Researcher: A lone tryptophan stands in a helix at the site on our target, a DUF4148 domain-containing protein from Burkholderiales. The target sequence is: MSIRMTITRGVAAAFVGLGALAAVPAAQAETRWEAAHPRRDQVLDRTGHLHQRIARERREGEISPARAHALQLRVRRVRAREQALARRNGGYITPAQQAALNRQENRLSQRVGP

The starting nanobody, numbered sequentially rather than by an antibody scheme, is: DVQLVESGGGLVQPGGSLRLSCAASGFDFDFYNMGWFRQAPGKEREFIGTIRNTGNSTWYAVSEKGRFTISRDNSKNTLYLQMNSLRPEDTAVYYCARLSVIGGRLVPDYWGQGTLVTVSS

Computed backbone of the complex, before any changes:
């Protein structure tokens, strides 16, 4: 059975030989875990986005390797805190915990830039 | 330099099992969702499934349901595909891929070289 291919805007430009023919189906990329844990999913997705932004800025020479390393440690602390809170709450985080984690991510996002 | 190297492919009899590995280097593996794909001769590359960066959730294409298990060991920078109850139609080159979030979608941005799995009597 073939999965219907979905072209996303970023894939066609970056991966000529691997392009749109091999994309993850857009509608099925969301996991059942994500649907069951929307607050955790939101926080953890942001850590991935922040990490990828920092990695890109380092690769492009916008920040030094040392600064990129320091920022990535902060990203790891957010993820570690989220995981610790979830363990305390049976695999979930509360709206208040989500808000606190988002405040940490907001401060970090400001330090990374656009 | 992002590098993904699949291994563990080979010849296996129908009904058998095989575990594929994907060794990752050149990036912080534990911050990326990863995926497995396969491509049978003359066919389009087919999505098998994905696993969250922390390993706490997986999602699979409906067609493989129940026979394949994706896992990862972030301490070893390794992604795995356990395939059970193999059938001749599972014969394909299997690829791992790193997935980035672009525009709210998971998009493969780096691929391994592939490992051949042949299911035959």
């Amino acid at each position: 059975m073939s999965i219907r291919m979905t072209i996303t805007r970023g894939v066609a430009a970056a991966f000529v030989g691997l392009g749109a023919l091999a994309a993850v189906p857009a509608a099925q990329a969301e996991t059942r875990w994500e649907a069951a844990h929307p607050r955790r999913d939101q926080v953890l997705d942001r850590t991935g986005h922040l990490h990828q932004r920092i990695a890109r800025e380092r690769r492009e020479g916008e920040i030094s390797p040392a600064r990129a390393h320091a920022l990535q440690l902060r990203v790891r602390r957010v993820r570690a805190r989220e995981q610790a809170l979830a363990r305390r709450n049976g695999g979930y985080i509360t709206p208040a915990q989500q808000a606190a984690l988002n405040r940490q991510e907001n401060r970090l996002s400001q330090r990374v830039g656009p | 330099d992002v590098q993904l190297v699949e291994s563990g492919g080979g010849l296996v009899q129908p009904g058998g099992s095989l575990r594929l590995s994907c060794a990752a280097s050149g990036f912080d593996f534990d911050f990326y969702n990863m995926g497995w794909f396969r491509q049978a001769p003359g066919k389009e590359r087919e999505f098998i499934g994905t696993i969250r960066n922390t390993g706490n959730s997986t999602w699979y294409a409906v067609s493989e349901k129940g026979r394949f298990t994706i896992s990862r060991d972030n301490s070893k920078n390794t992604l795995y595909l356990q395939m059970n109850s193999l059938r001749p139609e599972d014969t394909a080159v299997y690829y791992c891929a790193r997935l980035s979030v672009i525009g709210g979608r998971l998009v493969p941005d780096y691929w391994g070289q592939g490992t051949l799995v042949t299911v035959s009597s």

Modeller: Every structure and binding change here is a computed prediction, not an observation. The starting nanobody, our first template, has no reliable pose. The template is always the best design so far.

Researcher: Round one changes the binder's Asp30 to Val and Phe31 to Asn, in CDR1. What happens?

Modeller: Without a pose, neither original residue has assignable contacts. The variant is a poorer predicted binder. It also lacks a dependable pose, so contacts cannot explain the loss.

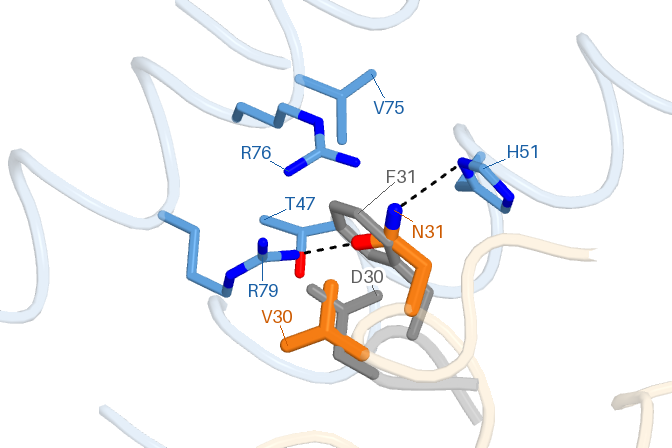
Phe31 to Asn and Asp30 to Val, with old side chains gray, new ones orange, and target residues including His51, Arg76 and Arg79 blue. The close-ups each come from a single predicted structure, whose polar contacts are dashed; the description keeps to bonds found in a majority of the models.

Researcher: What about Asp30 to Glu, with Val101 to Leu in CDR3?

Modeller: Again there are no earlier contacts to compare. The calculation rates the pair about level with the template, which stays. A pose does emerge, with Glu30 forming a salt bridge to target Arg76 and Leu101 against target His49, but it brings no clear advantage.

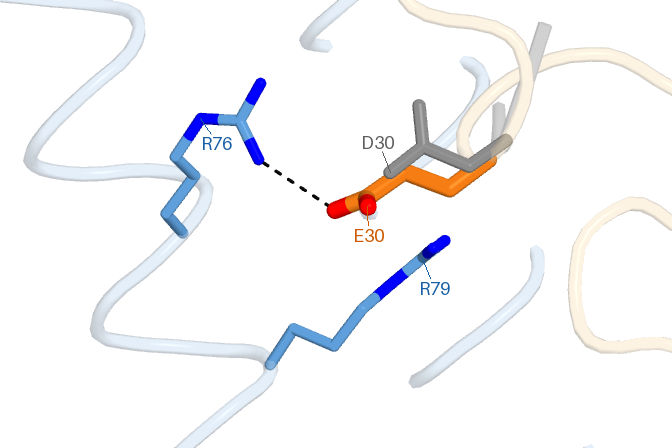
Asp30 to Glu, with target Arg76 and Arg79.

Researcher: And Val101 to Tyr alone?

Modeller: The valine has no defined partners. Tyrosine outperforms it in silico and enters the template. It rests against the target's His49 and hydrogen-bonds to Asp45, with a backbone hydrogen bond to Gln52. A large ring with a polar tip probably suits this polar helix face.

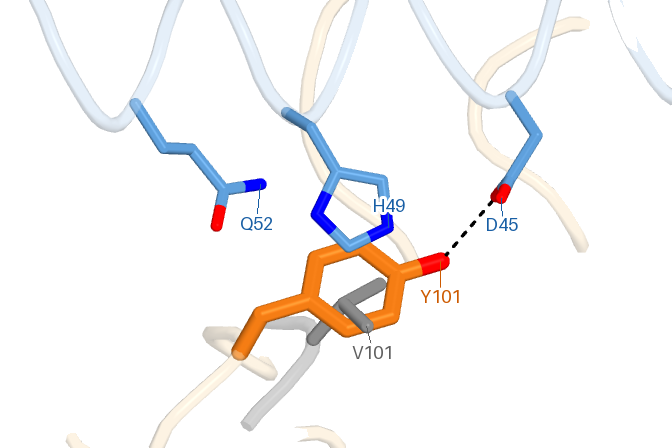
Val101 to Tyr, with target Asp45, His49 and Gln52.

Researcher: How do Phe31 to Val and Tyr32 to Thr fare?

Modeller: In the new template, Phe31 nestles among the target's Thr47, His51, Val75, Arg76 and Arg79, while Tyr32 lies against its His51 and Gln52. The pair is strongly disfavored by the calculation. No reliable pose remains, perhaps because short, branched side chains cannot cover the same surface.

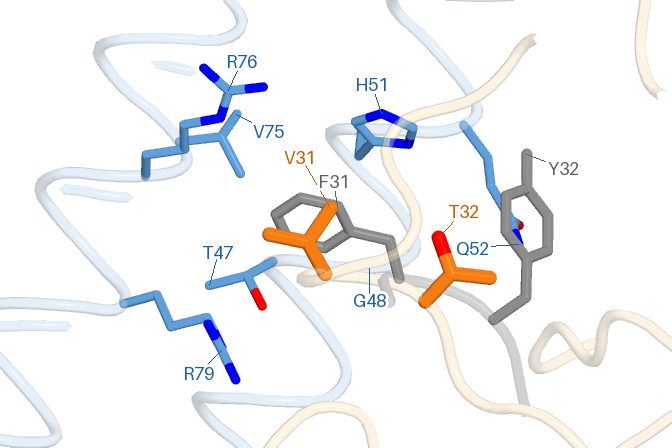
Phe31 to Val and Tyr32 to Thr, with target Thr47, His51, Gln52 and Val75.

Researcher: Suppose it is Phe31 to Ile and Tyr32 to Phe instead?

Modeller: Both original rings touch target His51. This variant is a far poorer predicted binder, with no settled placement. Hydrophobic character alone seems insufficient, though the loss of one ring cannot be separated from the loss of the other's hydroxyl.

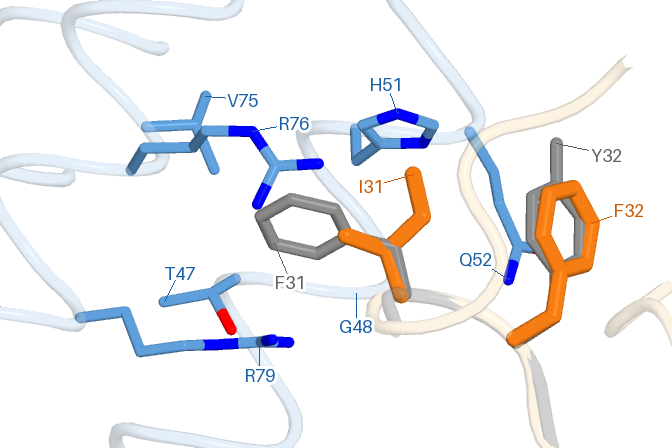
Phe31 to Ile and Tyr32 to Phe, laid onto the earlier pose, with target His51, Gln52 and Val75.

Researcher: What does Asp30 to Tyr do?

Modeller: Asp30 forms salt bridges with target Arg76 and Arg79. The mutation underperforms badly in silico, and the pose becomes uncertain. Those arginines probably need a negative partner, which tyrosine is not. That fits the earlier tolerance of glutamate.

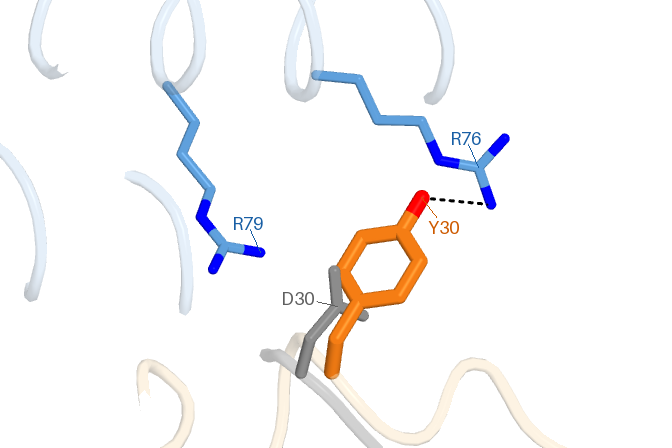
Asp30 to Tyr, with target Arg76 and Arg79.

Researcher: What of Asn53 to Leu in CDR2, with Pro108 to Ile in CDR3?

Modeller: Asn53 grazes target Leu44, Gly48 and Arg79, and Pro108 sits against target Ala23. The calculation strongly favors the pair, so both carry forward. Yet Leu53 only brushes the same patch plus Asp45, and Ile108 hardly reaches target Met5. The binder shifts: its Tyr101 gains a backbone hydrogen bond to target Arg56, and its Ser57 loses a hydrogen bond to target Thr31. Repositioning may matter, but these light contacts do not explain so large a gain or single out either mutation.

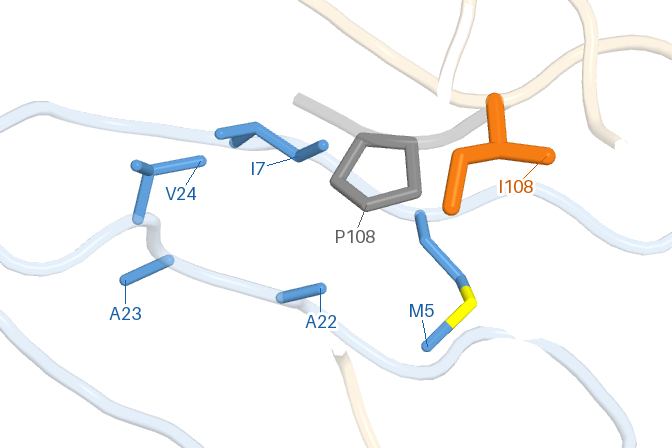
Pro108 to Ile, with target Met5, Ala22, Ala23 and Val24.

Researcher: How about Arg52 to Leu and Ser57 to Phe, both in CDR2?

Modeller: Arg52 makes salt bridges to target Glu34, Asp41 and Asp45, and Ser57 hydrogen-bonds to that same Glu34. The result is a much poorer predicted binder. In a shifted pose, Leu52 leans on Glu34 and Phe57 on target Thr31 and Trp33. The new packing probably cannot make up for leaving an acidic cluster without its positive partner.

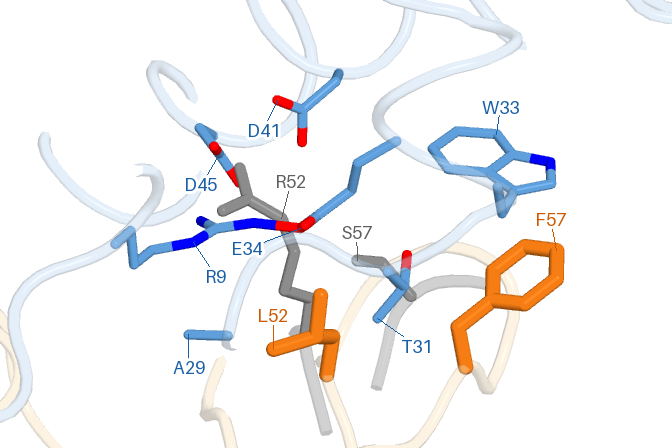
Ser57 to Phe and Arg52 to Leu, with target Trp33, Glu34, Asp41 and Asp45.

Researcher: And Phe31 to Lys by itself?

Modeller: The ring occupies the patch around target His51, Val75, Arg76 and Arg79. Lysine is heavily disfavored by the calculation and leaves no trustworthy pose. It likely sacrifices flat packing while bringing positive charge near the arginines.

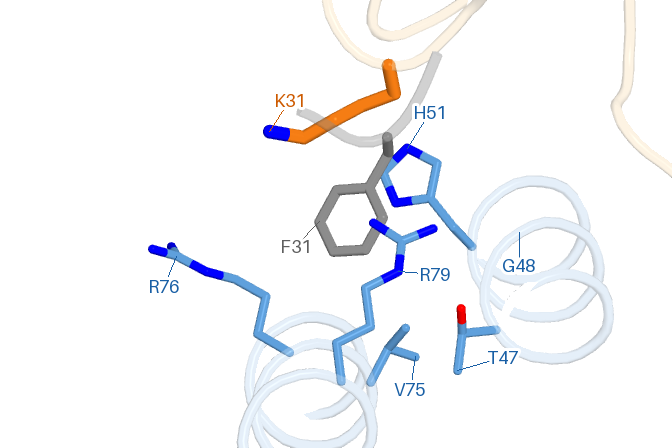
Phe31 to Lys, with target His51, Val75, Arg76 and Arg79.

Researcher: What comes of Ile102 to Glu, in CDR3?

Modeller: Ile102 has no lasting contact with the target. Predicted binding is essentially unchanged, and the template keeps isoleucine. The glutamate just skims target Arg56, apparently too loosely for the opposite charges to help.

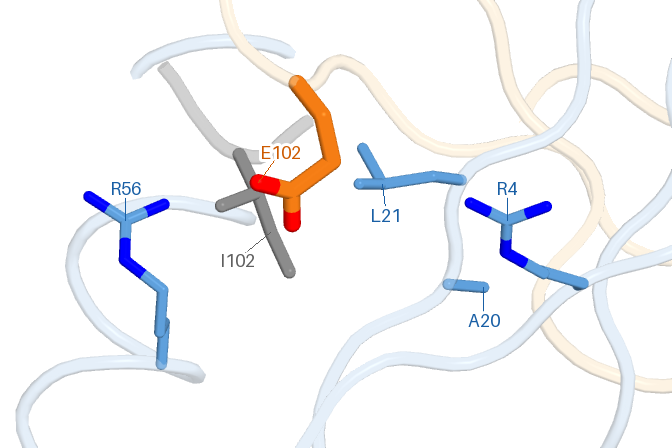
Ile102 to Glu, with target Arg4, Leu21 and Arg56.

Researcher: The next round changes Phe31 to Asp. How does that go?

Modeller: Phe31 still lies against target His51, Val75 and the two arginines. Aspartate underperforms it by a wide margin in silico, with no dependable pose. Even a charge that complements the arginines is no substitute, which suggests that the ring's size and shape are what count.

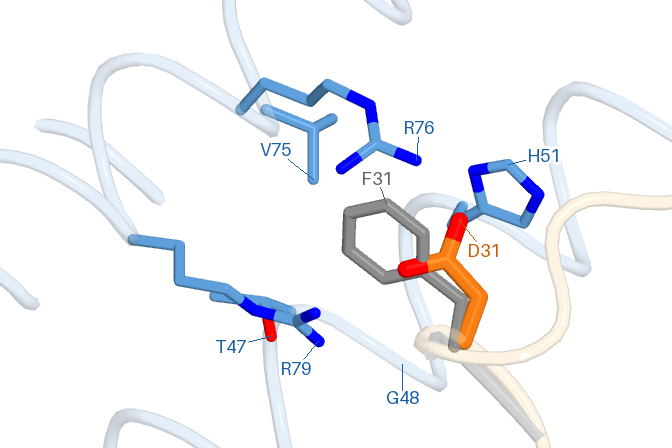
Phe31 to Asp, laid onto the earlier pose, with target His51, Val75, Arg76 and Arg79.

Researcher: Back in CDR3, what about Arg105 to Ser and Val107 to Leu?

Modeller: Arg105 has no steady partner, and Val107 lightly touches target Met5, Thr6 and Ile7. The variant roughly ties in silico and is not kept. The pose moves, but neither new residue holds a contact, suggesting these side chains contribute little directly.

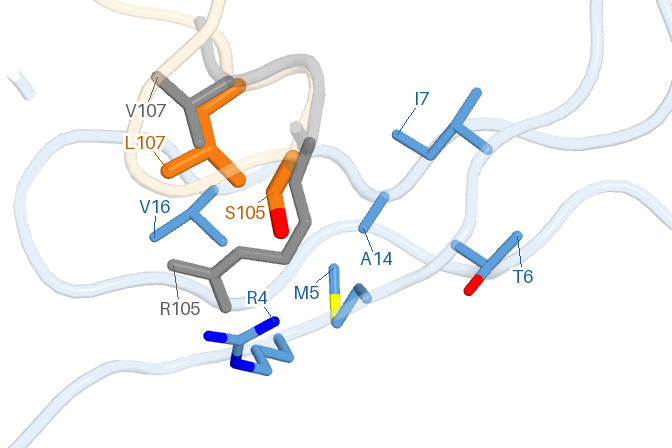
Val107 to Leu and Arg105 to Ser, with target Met5, Thr6 and Ile7.

Researcher: What happens with Arg52 to Lys and Val107 to Thr?

Modeller: Arg52 pairs with target Glu34, Asp41 and Asp45, while Val107 brushes target Met5, Thr6 and Ile7. This is a better predicted binder, and both mutations join the template. Lys52 keeps those salt bridges and also presses against Asp45, whereas Thr107 holds no lasting contact. As the pose shifts, the binder's Asp30 settles against target Arg79 and its Ser57 regains the hydrogen bond to target Thr31, though its Tyr101 loses the one to Asp45. Lysine's slimmer tip may fit the acidic cluster more closely, but its effect cannot be separated from the threonine's.

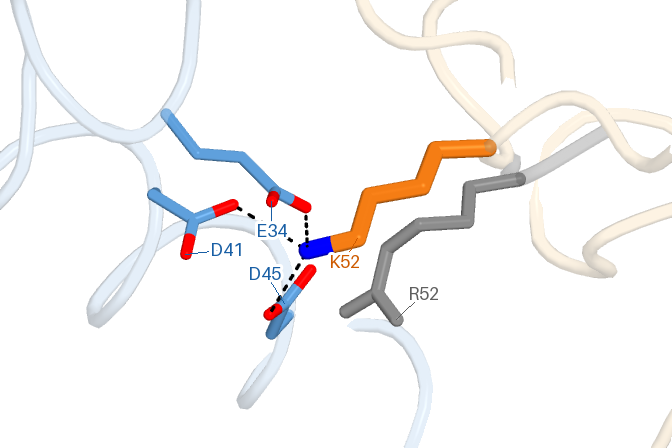
Arg52 to Lys, with target Glu34, Asp41 and Asp45.

Researcher: And Lys52 to Arg, together with Asn56 to Gly in CDR2?

Modeller: Lys52 engages the acidic cluster, and Asn56 rests on the target's tryptophan, Trp33. The calculation sharply disfavors the pair. Arg52 bridges to target Asp41 and Asp45 but not Glu34, and Gly56 has no steady partner. The binder moves, losing its packing of Asp30 on target Arg79 and of framework Phe47 on target Pro25, along with the Ser57 hydrogen bond to target Thr31. Removing the side chain that covers Trp33 may loosen the loop, though either mutation could be responsible.

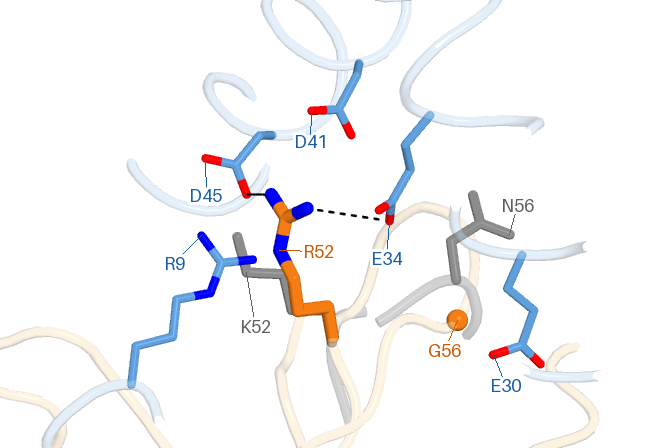
Lys52 to Arg and Asn56 to Gly, with the old binder laid onto the new pose beside target Glu34, Asp41 and Asp45.

Researcher: What if Lys52 to Arg comes with Ile108 to Val?

Modeller: Lys52 has the same acidic partners, and Ile108 now grazes target Leu21, Ala22 and Val24. The variant is a far poorer predicted binder. Arg52 keeps the salt bridges and Val108 sits against target Ala22, while a shift costs the binder's Asp30 its packing on target Arg79. These small differences hardly explain so large a drop. A preference for lysine would fit, but no round tests it alone.

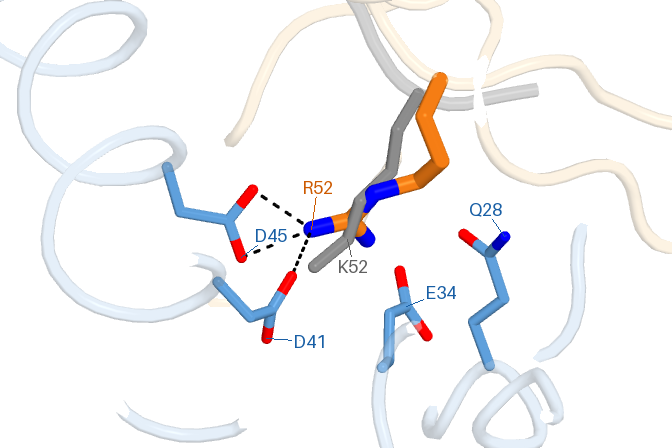
Lys52 to Arg, with target Gln28, Glu34, Asp41 and Asp45.

Researcher: How do Phe31 to Ser and Tyr101 to Asn compare with the template?

Modeller: Phe31 fills its patch beside target His51 and Val75, and Tyr101 lies on target His49; both make backbone hydrogen bonds to target Gln52. The pair greatly underperforms in silico, and no reliable placement survives. Small polar side chains probably cannot replace the rings' broad packing, though the share of each is unknown.

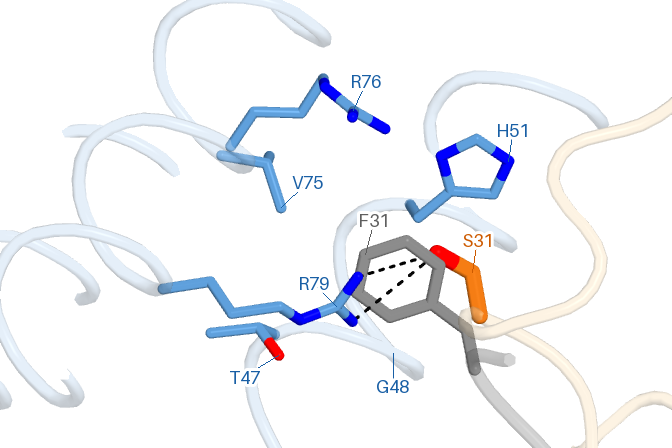
Phe31 to Ser, with target Thr47, His51, Val75, Arg76 and Arg79.

Researcher: Which design comes out best overall?

Modeller: The one carrying Val101 to Tyr, Asn53 to Leu, Pro108 to Ile, Arg52 to Lys and Val107 to Thr. It is a far better predicted binder than the start, with a confidently modelled interface. Its sequence is: DVQLVESGGGLVQPGGSLRLSCAASGFDFDFYNMGWFRQAPGKEREFIGTIKLTGNSTWYAVSEKGRFTISRDNSKNTLYLQMNSLRPEDTAVYYCARLSYIGGRLTIDYWGQGTLVTVSS

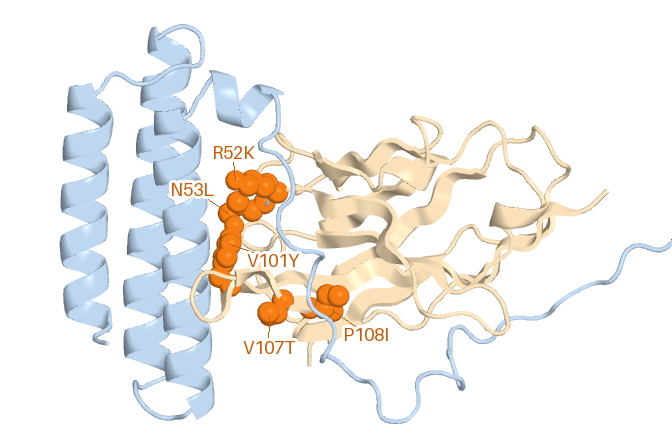
The whole final complex, with the target pale blue, the binder pale orange, and side chains that differ from the start as orange spheres.

Researcher: So what does this target want from a binder?

Modeller: In CDR1, the predictions favor an acidic residue at binder position 30, facing target Arg76 and Arg79, and phenylalanine at 31, packed among those arginines, His51 and Val75. The binder's Asp28 and Tyr32 also meet target His51. In CDR2, they favor a positive charge at 52, possibly lysine over arginine, for target Glu34, Asp41 and Asp45, with Asn56 kept against target Trp33. In CDR3, they favor tyrosine at 101, on target His49. The binder's Leu53 and Ile108 are favored as a pair for unclear reasons, while positions 102, 105 and 107 appear tolerant.

The calculations argue against replacing the ring at 31 with an aliphatic, small polar or charged side chain, and against trading the charge at 30 or 52 for hydrophobic bulk.